Biochemist: The target is a Uma2 family endonuclease from Armatimonas, possibly just one domain of it: MAPAGDAHGAYTMDLATELNYYIRLHDLGRGYAAETGFRLSRNPDTVLAPDFAFVAKARLTEQPGPGFVALVPDLVLETRSPGDTSKGMADKLALWMGFGVRLALHLEPRTKRLTVHTPGSPPQVLTAADTLTGGDVLPGFTLPLSRLFA

The starting design is a 94-residue minibinder: MYSEEELERAKEKMKKVFEELKEKGFDVETIKKLVRKGFKLSEDAELMVQFFSADEDSKNLVVRFNPDAPFVLVFVLSLDDDGTPNVKVHELIQ

Folding the sequences together gives this model.
Amino acid sequence: MAPAGDAHGAYTMDLATELNYYIRLHDLGRGYAAETGFRLSRNPDTVLAPDFAFVAKARLTEQPGPGFVALVPDLVLETRSPGDTSKGMADKLALWMGFGVRLALHLEPRTKRLTVHTPGSPPQVLTAADTLTGGDVLPGFTLPLSRLFA
Amino acid sequence: MYSEEELERAKEKMKKVFEELKEKGFDVETIKKLVRKGFKLSEDAELMVQFFSADEDSKNLVVRFNPDAPFVLVFVLSLDDDGTPNVKVHELIQ
Repeated sequence: MAPAGDAHGAYTMDLATELNYYIRLHDLGRGYAAETGFRLSRNPDTVLAPDFAFVAKARLTEQPGPGFVALVPDLVLETRSPGDTSKGMADKLALWMGFGVRLALHLEPRTKRLTVHTPGSPPQVLTAADTLTGGDVLPGFTLPLSRLFA
Repeated sequence: MYSEEELERAKEKMKKVFEELKEKGFDVETIKKLVRKGFKLSEDAELMVQFFSADEDSKNLVVRFNPDAPFVLVFVLSLDDDGTPNVKVHELIQ
């Protein structure tokens, strides 16, 4: 696995920080750092590692264990890197959505776009002029994207 | 929990549904009807059907449902260049 680049790391950290600060402040559940493994399928045995993930409090066990997470996250962040193909990223996002992720964020540092995927709705492409909301997944969360893409 | 043979049969069922769609159309409502019929899903079974596209060249159809057993199947379909469906199936651990 190739190391993440400068833009990938910086934008991922900035967005993950905004999300996780809000999650912690409001005791909404558990945020997971990049490269945390999620084992969600046994046939085939599949482990995915998003750039950030969130599991709502009501769905958590008491403590994190030593193995991969066996819960479908409520929110995932996937940050586009130069090594990603459009097909590979689309397949990954489709898989997250199929597993039951309620809010999937595709962050594209090069183009300064954030695409929001929710079940049953067309994707919404956001730019610096827009505000990201958390919907039912992160109630009350808002982030003007000028703060991320400025 | 599905065996490998059961998953292969589920994959073949989905391919048959996809063949019917070629004649009846690729709209969400038609897909839902054919999936419910082909897999004999109860009326209250959750069924998610969503087209997903990252760009003009990358398109997926995601079909997710909870059959009457205690597990969930997720199908991710894509089209090869000649229009042949590529079907992958996953059994969720939950």

Where do they meet?

Structural biologist: The binder's sheet lies against the target helix that carries Ala90, Ala94 and Phe99. Its last strand pairs with the target backbone around Leu40 to Asn43, while its first reaches the loop from Thr118 to Ser121. All the structures here, and the effects of every mutation, are computed predictions rather than measurements.

Biochemist: The first trial is Phe51Met, in the binder's first strand. What does the phenylalanine touch?

Structural biologist: Nothing consistently on the target. The modelled interface is essentially unchanged, so the parent sequence, meaning the best design so far, stays. Methionine finds no steady partner either.

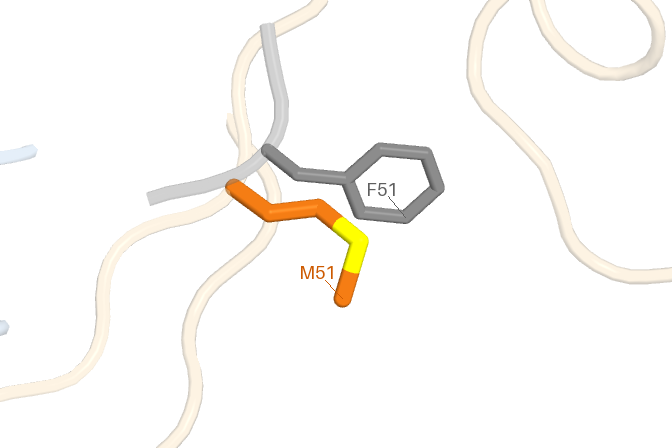
Phe51Met, with no target residue near enough to draw; close-ups show the old side chain gray, the new one orange and target residues blue. Only one of the repeated predictions is pictured each time, with dashes for its possible hydrogen bonds; some don't hold up in repeat predictions, and the text doesn't count them.

Biochemist: What about Gln50Asn with Val76Ile? Gln50 hydrogen-bonds to the target backbone at Thr118, Gly120 and Ser121 and rests on Pro119. Val76, in the third strand, touches the target's Leu95.

Structural biologist: The modelled interface deteriorates, and the binder has no reliable placement. This trial alone cannot say which mutation is responsible.

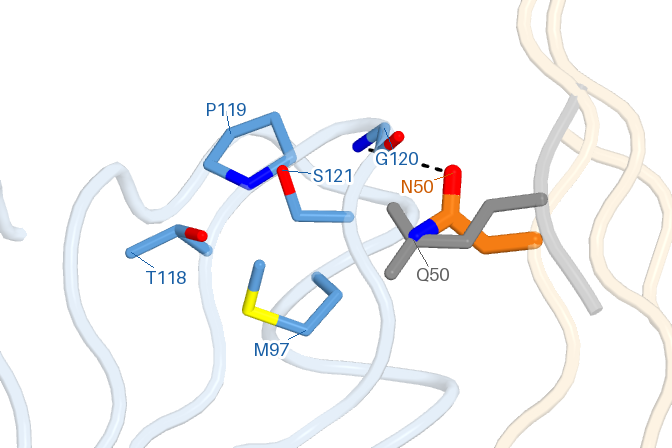
Gln50Asn beside target Met97 and Thr118 to Ser121.

Biochemist: Next is Asn60Lys, in the second strand. The asparagine hydrogen-bonds to the target's Asp91 and lies against Ala94.

Structural biologist: Here the modelled interface deteriorates, leaving the binder's position uncertain. Lysine might have paired with Asp91, but perhaps it is too long to sit so near the helix.

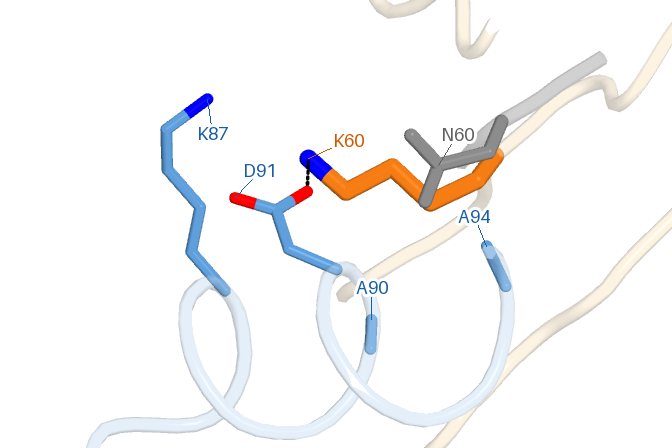
Asn60Lys with target Lys87, Ala90, Asp91 and Ala94.

Biochemist: And Val74Ile? That third-strand valine sits against the target's Gly98 and Phe99.

Structural biologist: With isoleucine the modelled interface deteriorates. No dependable arrangement emerges, so contacts cannot explain why one more methyl group matters.

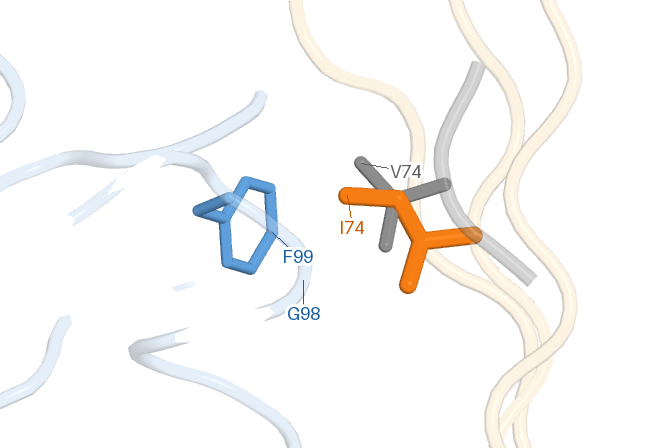
Val74Ile next to target Gly98 and Phe99.

Biochemist: Leu92Gln changes the last strand, where leucine touches the target's Leu40 and Phe99.

Structural biologist: The modelled interface deteriorates, with no trustworthy docking. Losing hydrophobic contact may be costly in this parent sequence.

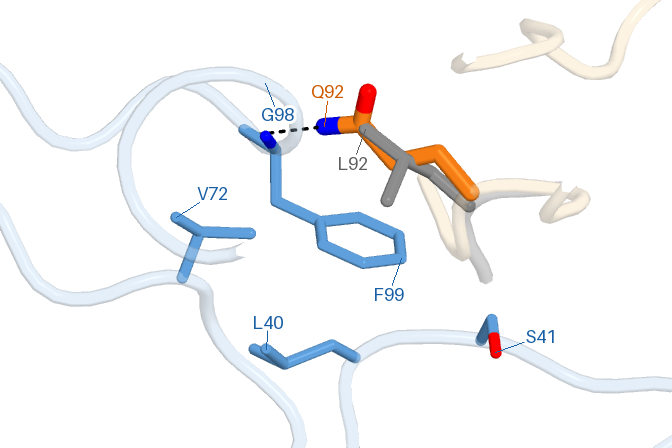
Leu92Gln near target Leu40, Ser41 and Phe99.

Biochemist: What does Gln50Asn do alone, given glutamine's bonds to the target's Thr118 to Ser121 loop?

Structural biologist: It is enough to make the modelled interface deteriorate, and the placement is unresolved. The shorter amide may not reach that loop from where this binder sits. Val76Ile remains untested on its own.

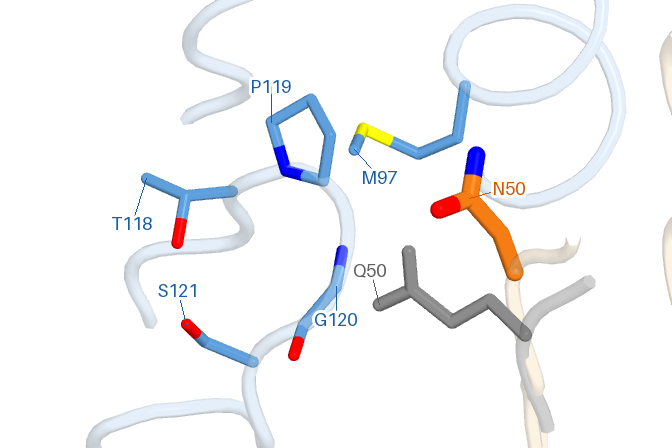
Gln50Asn overlaid on the parent's pose, with target Met97 and Thr118 to Ser121.

Biochemist: Then Arg64Gln, in the second strand. Arginine hydrogen-bonds to the backbone of the target's Gly98 and Phe99.

Structural biologist: The modelled interface deteriorates sharply, and no convincing complex forms. Carbonyls at the end of a helix suit a long, positively charged donor, and glutamine probably lacks both the reach and the charge.

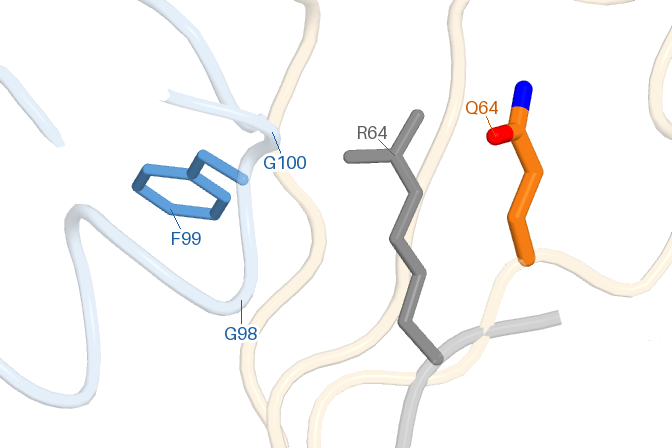
Arg64Gln overlaid on the parent's pose, with target Gly98, Phe99 and Gly100.

Biochemist: Phe52Ile lies in the loop after the first strand. The ring contacts the target's Ala90, Leu93, Ala94 and His117.

Structural biologist: The modelled interface improves, and this becomes the parent sequence. Isoleucine keeps those partners and adds Met97. Binder Gln50 also meets Met97, and binder Ser53 gains a backbone hydrogen bond to His117, though binder His90 loses its bond to Ser41. A smaller, branched side chain plausibly lets the loop settle closer.

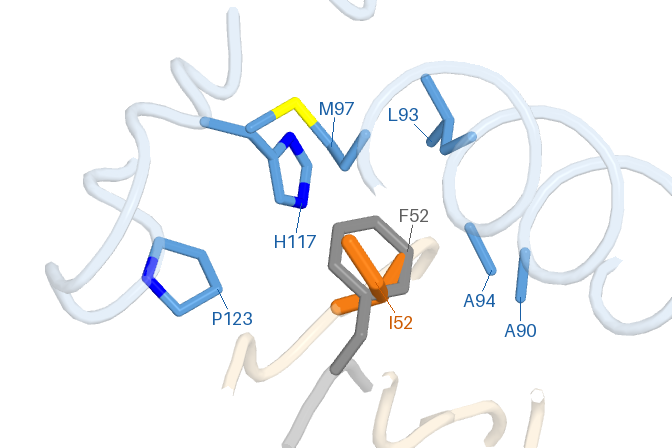
Phe52Ile among target Ala90, Leu93, Ala94, Met97 and His117.

Biochemist: Now Gln50Asn and Leu92Gln come together. In this parent sequence, Gln50 bonds to the same target loop and touches Met97 and Pro119, while Leu92 rests on Phe99.

Structural biologist: Although each was unfavorable earlier, the modelled interface improves, and both are carried forward. Asn50 bonds to the backbone of Thr118 and Gly120 and still touches Pro119. Gln92 stays against Phe99 and also hydrogen-bonds to its backbone. Ile52 may have shifted the binder enough to suit these amides, but neither can be credited separately.

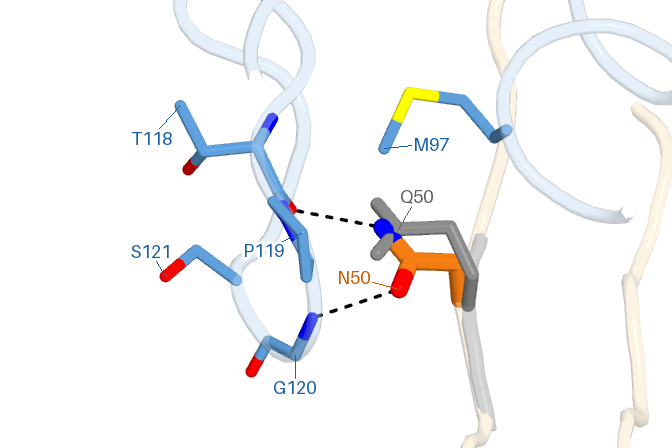
Gln50Asn with target Met97 and the Thr118 to Ser121 loop.

Biochemist: How about Asn60Tyr? Asparagine now hydrogen-bonds to the target's Asp91 and the Ala90 backbone, and touches Ala90 and Ala94.

Structural biologist: The modelled interface deteriorates. Tyrosine leans on Lys87 and Ala90 without those hydrogen bonds. Nearby, binder Asp55 loses a salt bridge to Arg80, and binder Ser58 leaves Ser86. As with lysine, a large side chain seems poorly accommodated.

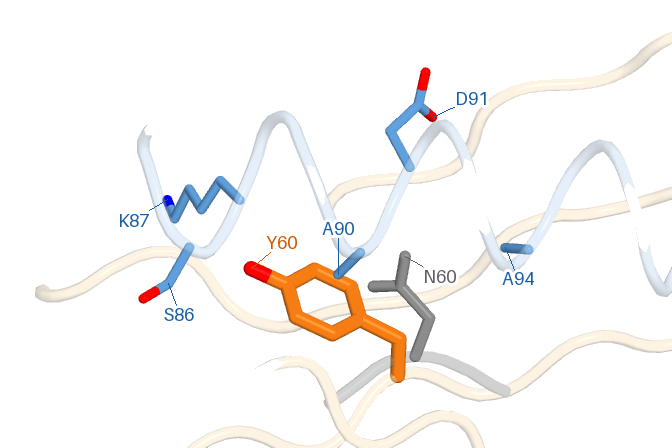
Asn60Tyr with target Lys87, Ala90, Asp91 and Ala94.

Biochemist: Gln92Phe replaces the amide that touches the target's Phe99 and bonds to its backbone.

Structural biologist: That makes the modelled interface deteriorate markedly. The ring contacts Ser41 and Phe99 but cannot form the hydrogen bond, and binder residues 55, 58 and 60 lose polar contacts too. Leucine was tolerated earlier without that bond, so the ring's bulk probably contributes.

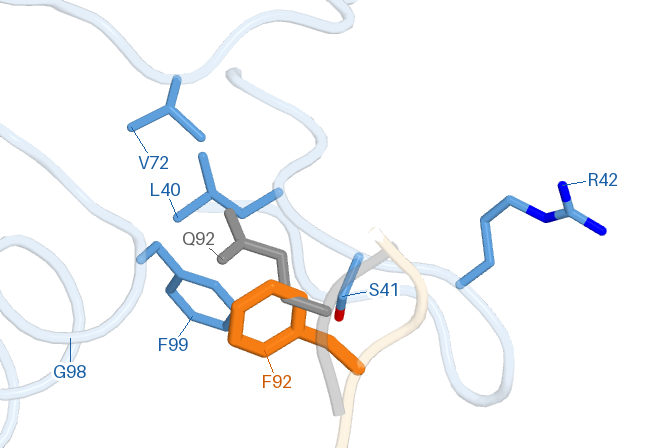
Gln92Phe near target Leu40, Ser41, Arg42 and Phe99.

Biochemist: And Ile52Glu? Isoleucine currently nestles among the target's Leu93, Ala94, Met97 and His117.

Structural biologist: The modelled interface deteriorates severely, and the binder cannot be placed with confidence. Burying a carboxylate in this largely hydrophobic patch is likely to be costly.

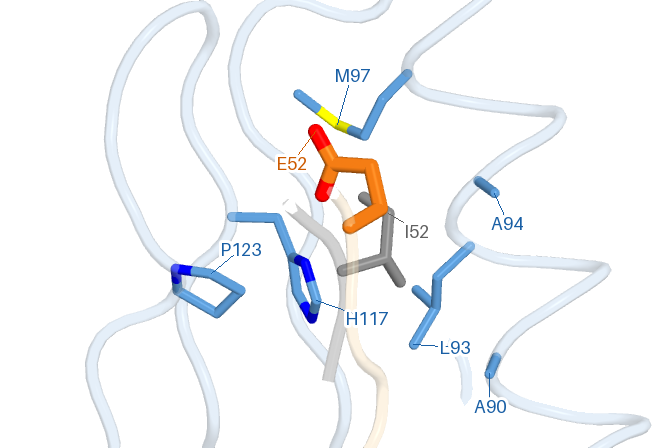
Ile52Glu among target Leu93, Ala94, Met97 and His117.

Biochemist: Ile52Phe puts the original ring back in place of that same isoleucine. What happens?

Structural biologist: Again the modelled interface deteriorates steeply, with no settled pose. This variant is simply the starting design plus Asn50 and Gln92, so the benefit of that pair appears to depend on Ile52. The ring may hold the binder where those amides fit badly.

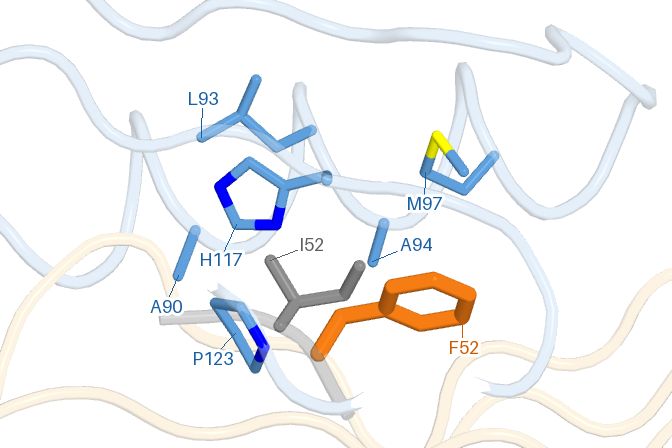
Ile52Phe among target Leu93, Ala94, Met97 and His117.

Biochemist: What of Val74Ile in the current parent sequence, where valine touches the target's Gly98 but no longer Phe99?

Structural biologist: This time the modelled interface improves, and the mutation is kept. Isoleucine reaches both Gly98 and Phe99, and binder Met48 picks up Pro119. The extra methyl seems to fill a gap that was absent in the starting design, where valine already reached both.

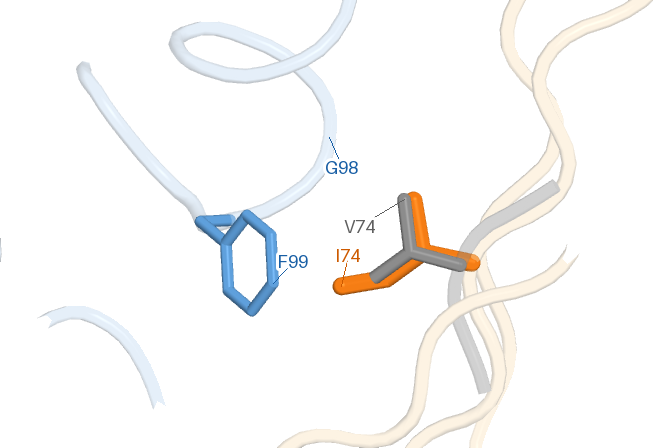
Val74Ile against target Gly98 and Phe99.

Biochemist: Next come Ala54Arg and His90Phe. The binder's loop alanine touches the target's Met89 and Ala90, and its last-strand histidine touches Leu95 and Phe99.

Structural biologist: Together they make the modelled interface deteriorate greatly. Phe90 keeps the histidine's partners. Arg54 forms a salt bridge with Glu108 and touches Val125, but lies near the like-charged Arg113. Binder Ile52 and Ser53 lose His117, and binder Phe51 loses Pro123. That suggests arginine displaces the loop, although neither mutation is tested alone.

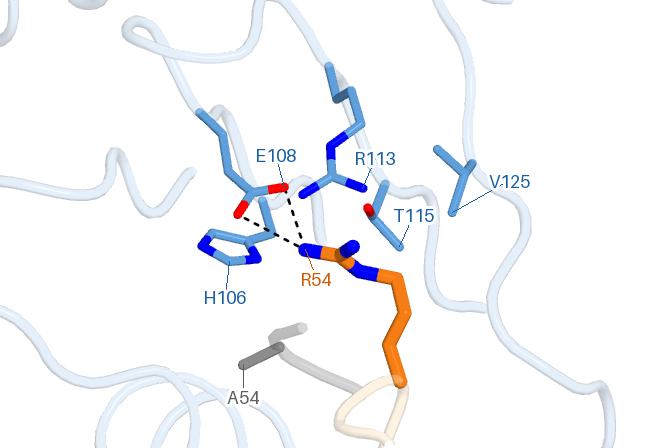
Ala54Arg, with the earlier binder overlaid on the new pose, near target Glu108, Arg113 and Val125.

Biochemist: Leu34Ala is in the binder's second helix, where leucine makes no steady contact with the target.

Structural biologist: The modelled interface improves, and alanine is retained. It does not touch the target either. Elsewhere, binder Ala54 gains a backbone hydrogen bond to Arg80 and binder Val76 meets Asp91 and Leu95, while some contacts of binder residues 55, 58 and 60 disappear. Altered packing within the binder might shift the sheet, but the contacts give no clear explanation.

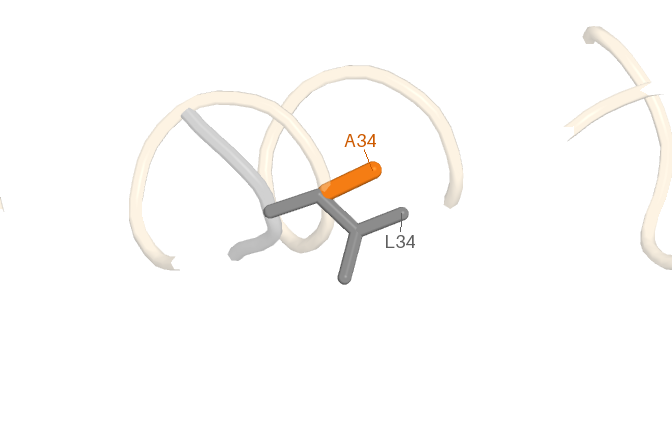
Leu34Ala, with no target residue near enough to draw.

Biochemist: Which design is best overall?

Structural biologist: That last one, carrying Leu34Ala, Gln50Asn, Phe52Ile, Val74Ile and Leu92Gln. Its modelled interface is confidently placed and greatly improved over the start. Its sequence is: MYSEEELERAKEKMKKVFEELKEKGFDVETIKKAVRKGFKLSEDAELMVNFISADEDSKNLVVRFNPDAPFVLIFVLSLDDDGTPNVKVHEQIQ

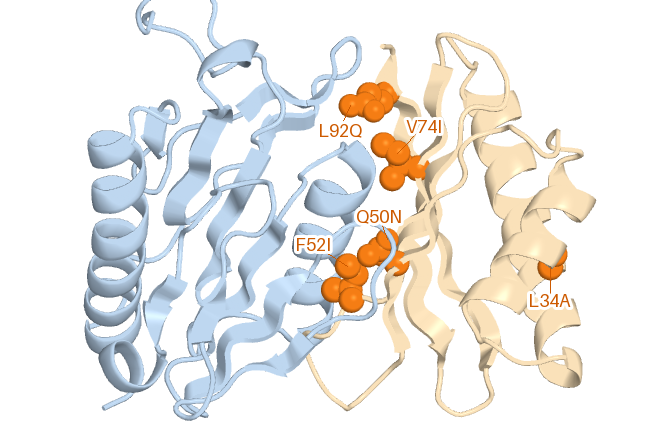
The final complex, target pale blue and binder pale orange, with side chains that differ from the start as orange spheres.

Biochemist: So what does this target want from a binder?

Structural biologist: The predictions favor a compact, branched hydrophobic residue at binder position 52, fitted among the target's Ala90, Leu93, Ala94, Met97 and His117. With that isoleucine present, they favor Asn50 and Gln92 together, bonding to the backbone of the target's Thr118 loop and Phe99 respectively. In that setting Ile74 suits Gly98 and Phe99, and Ala34 appears to help indirectly. Position 64 seems to need arginine's long, charged donor at the end of the target helix, and position 60 does best with the small asparagine.

They disfavor glutamate or phenylalanine at 52, lysine or tyrosine at 60, glutamine at 64, phenylalanine at 92, and Arg54 combined with Phe90. The preferences at 50, 74 and 92 all reverse as the parent sequence changes, so each is best judged alongside the rest of the interface.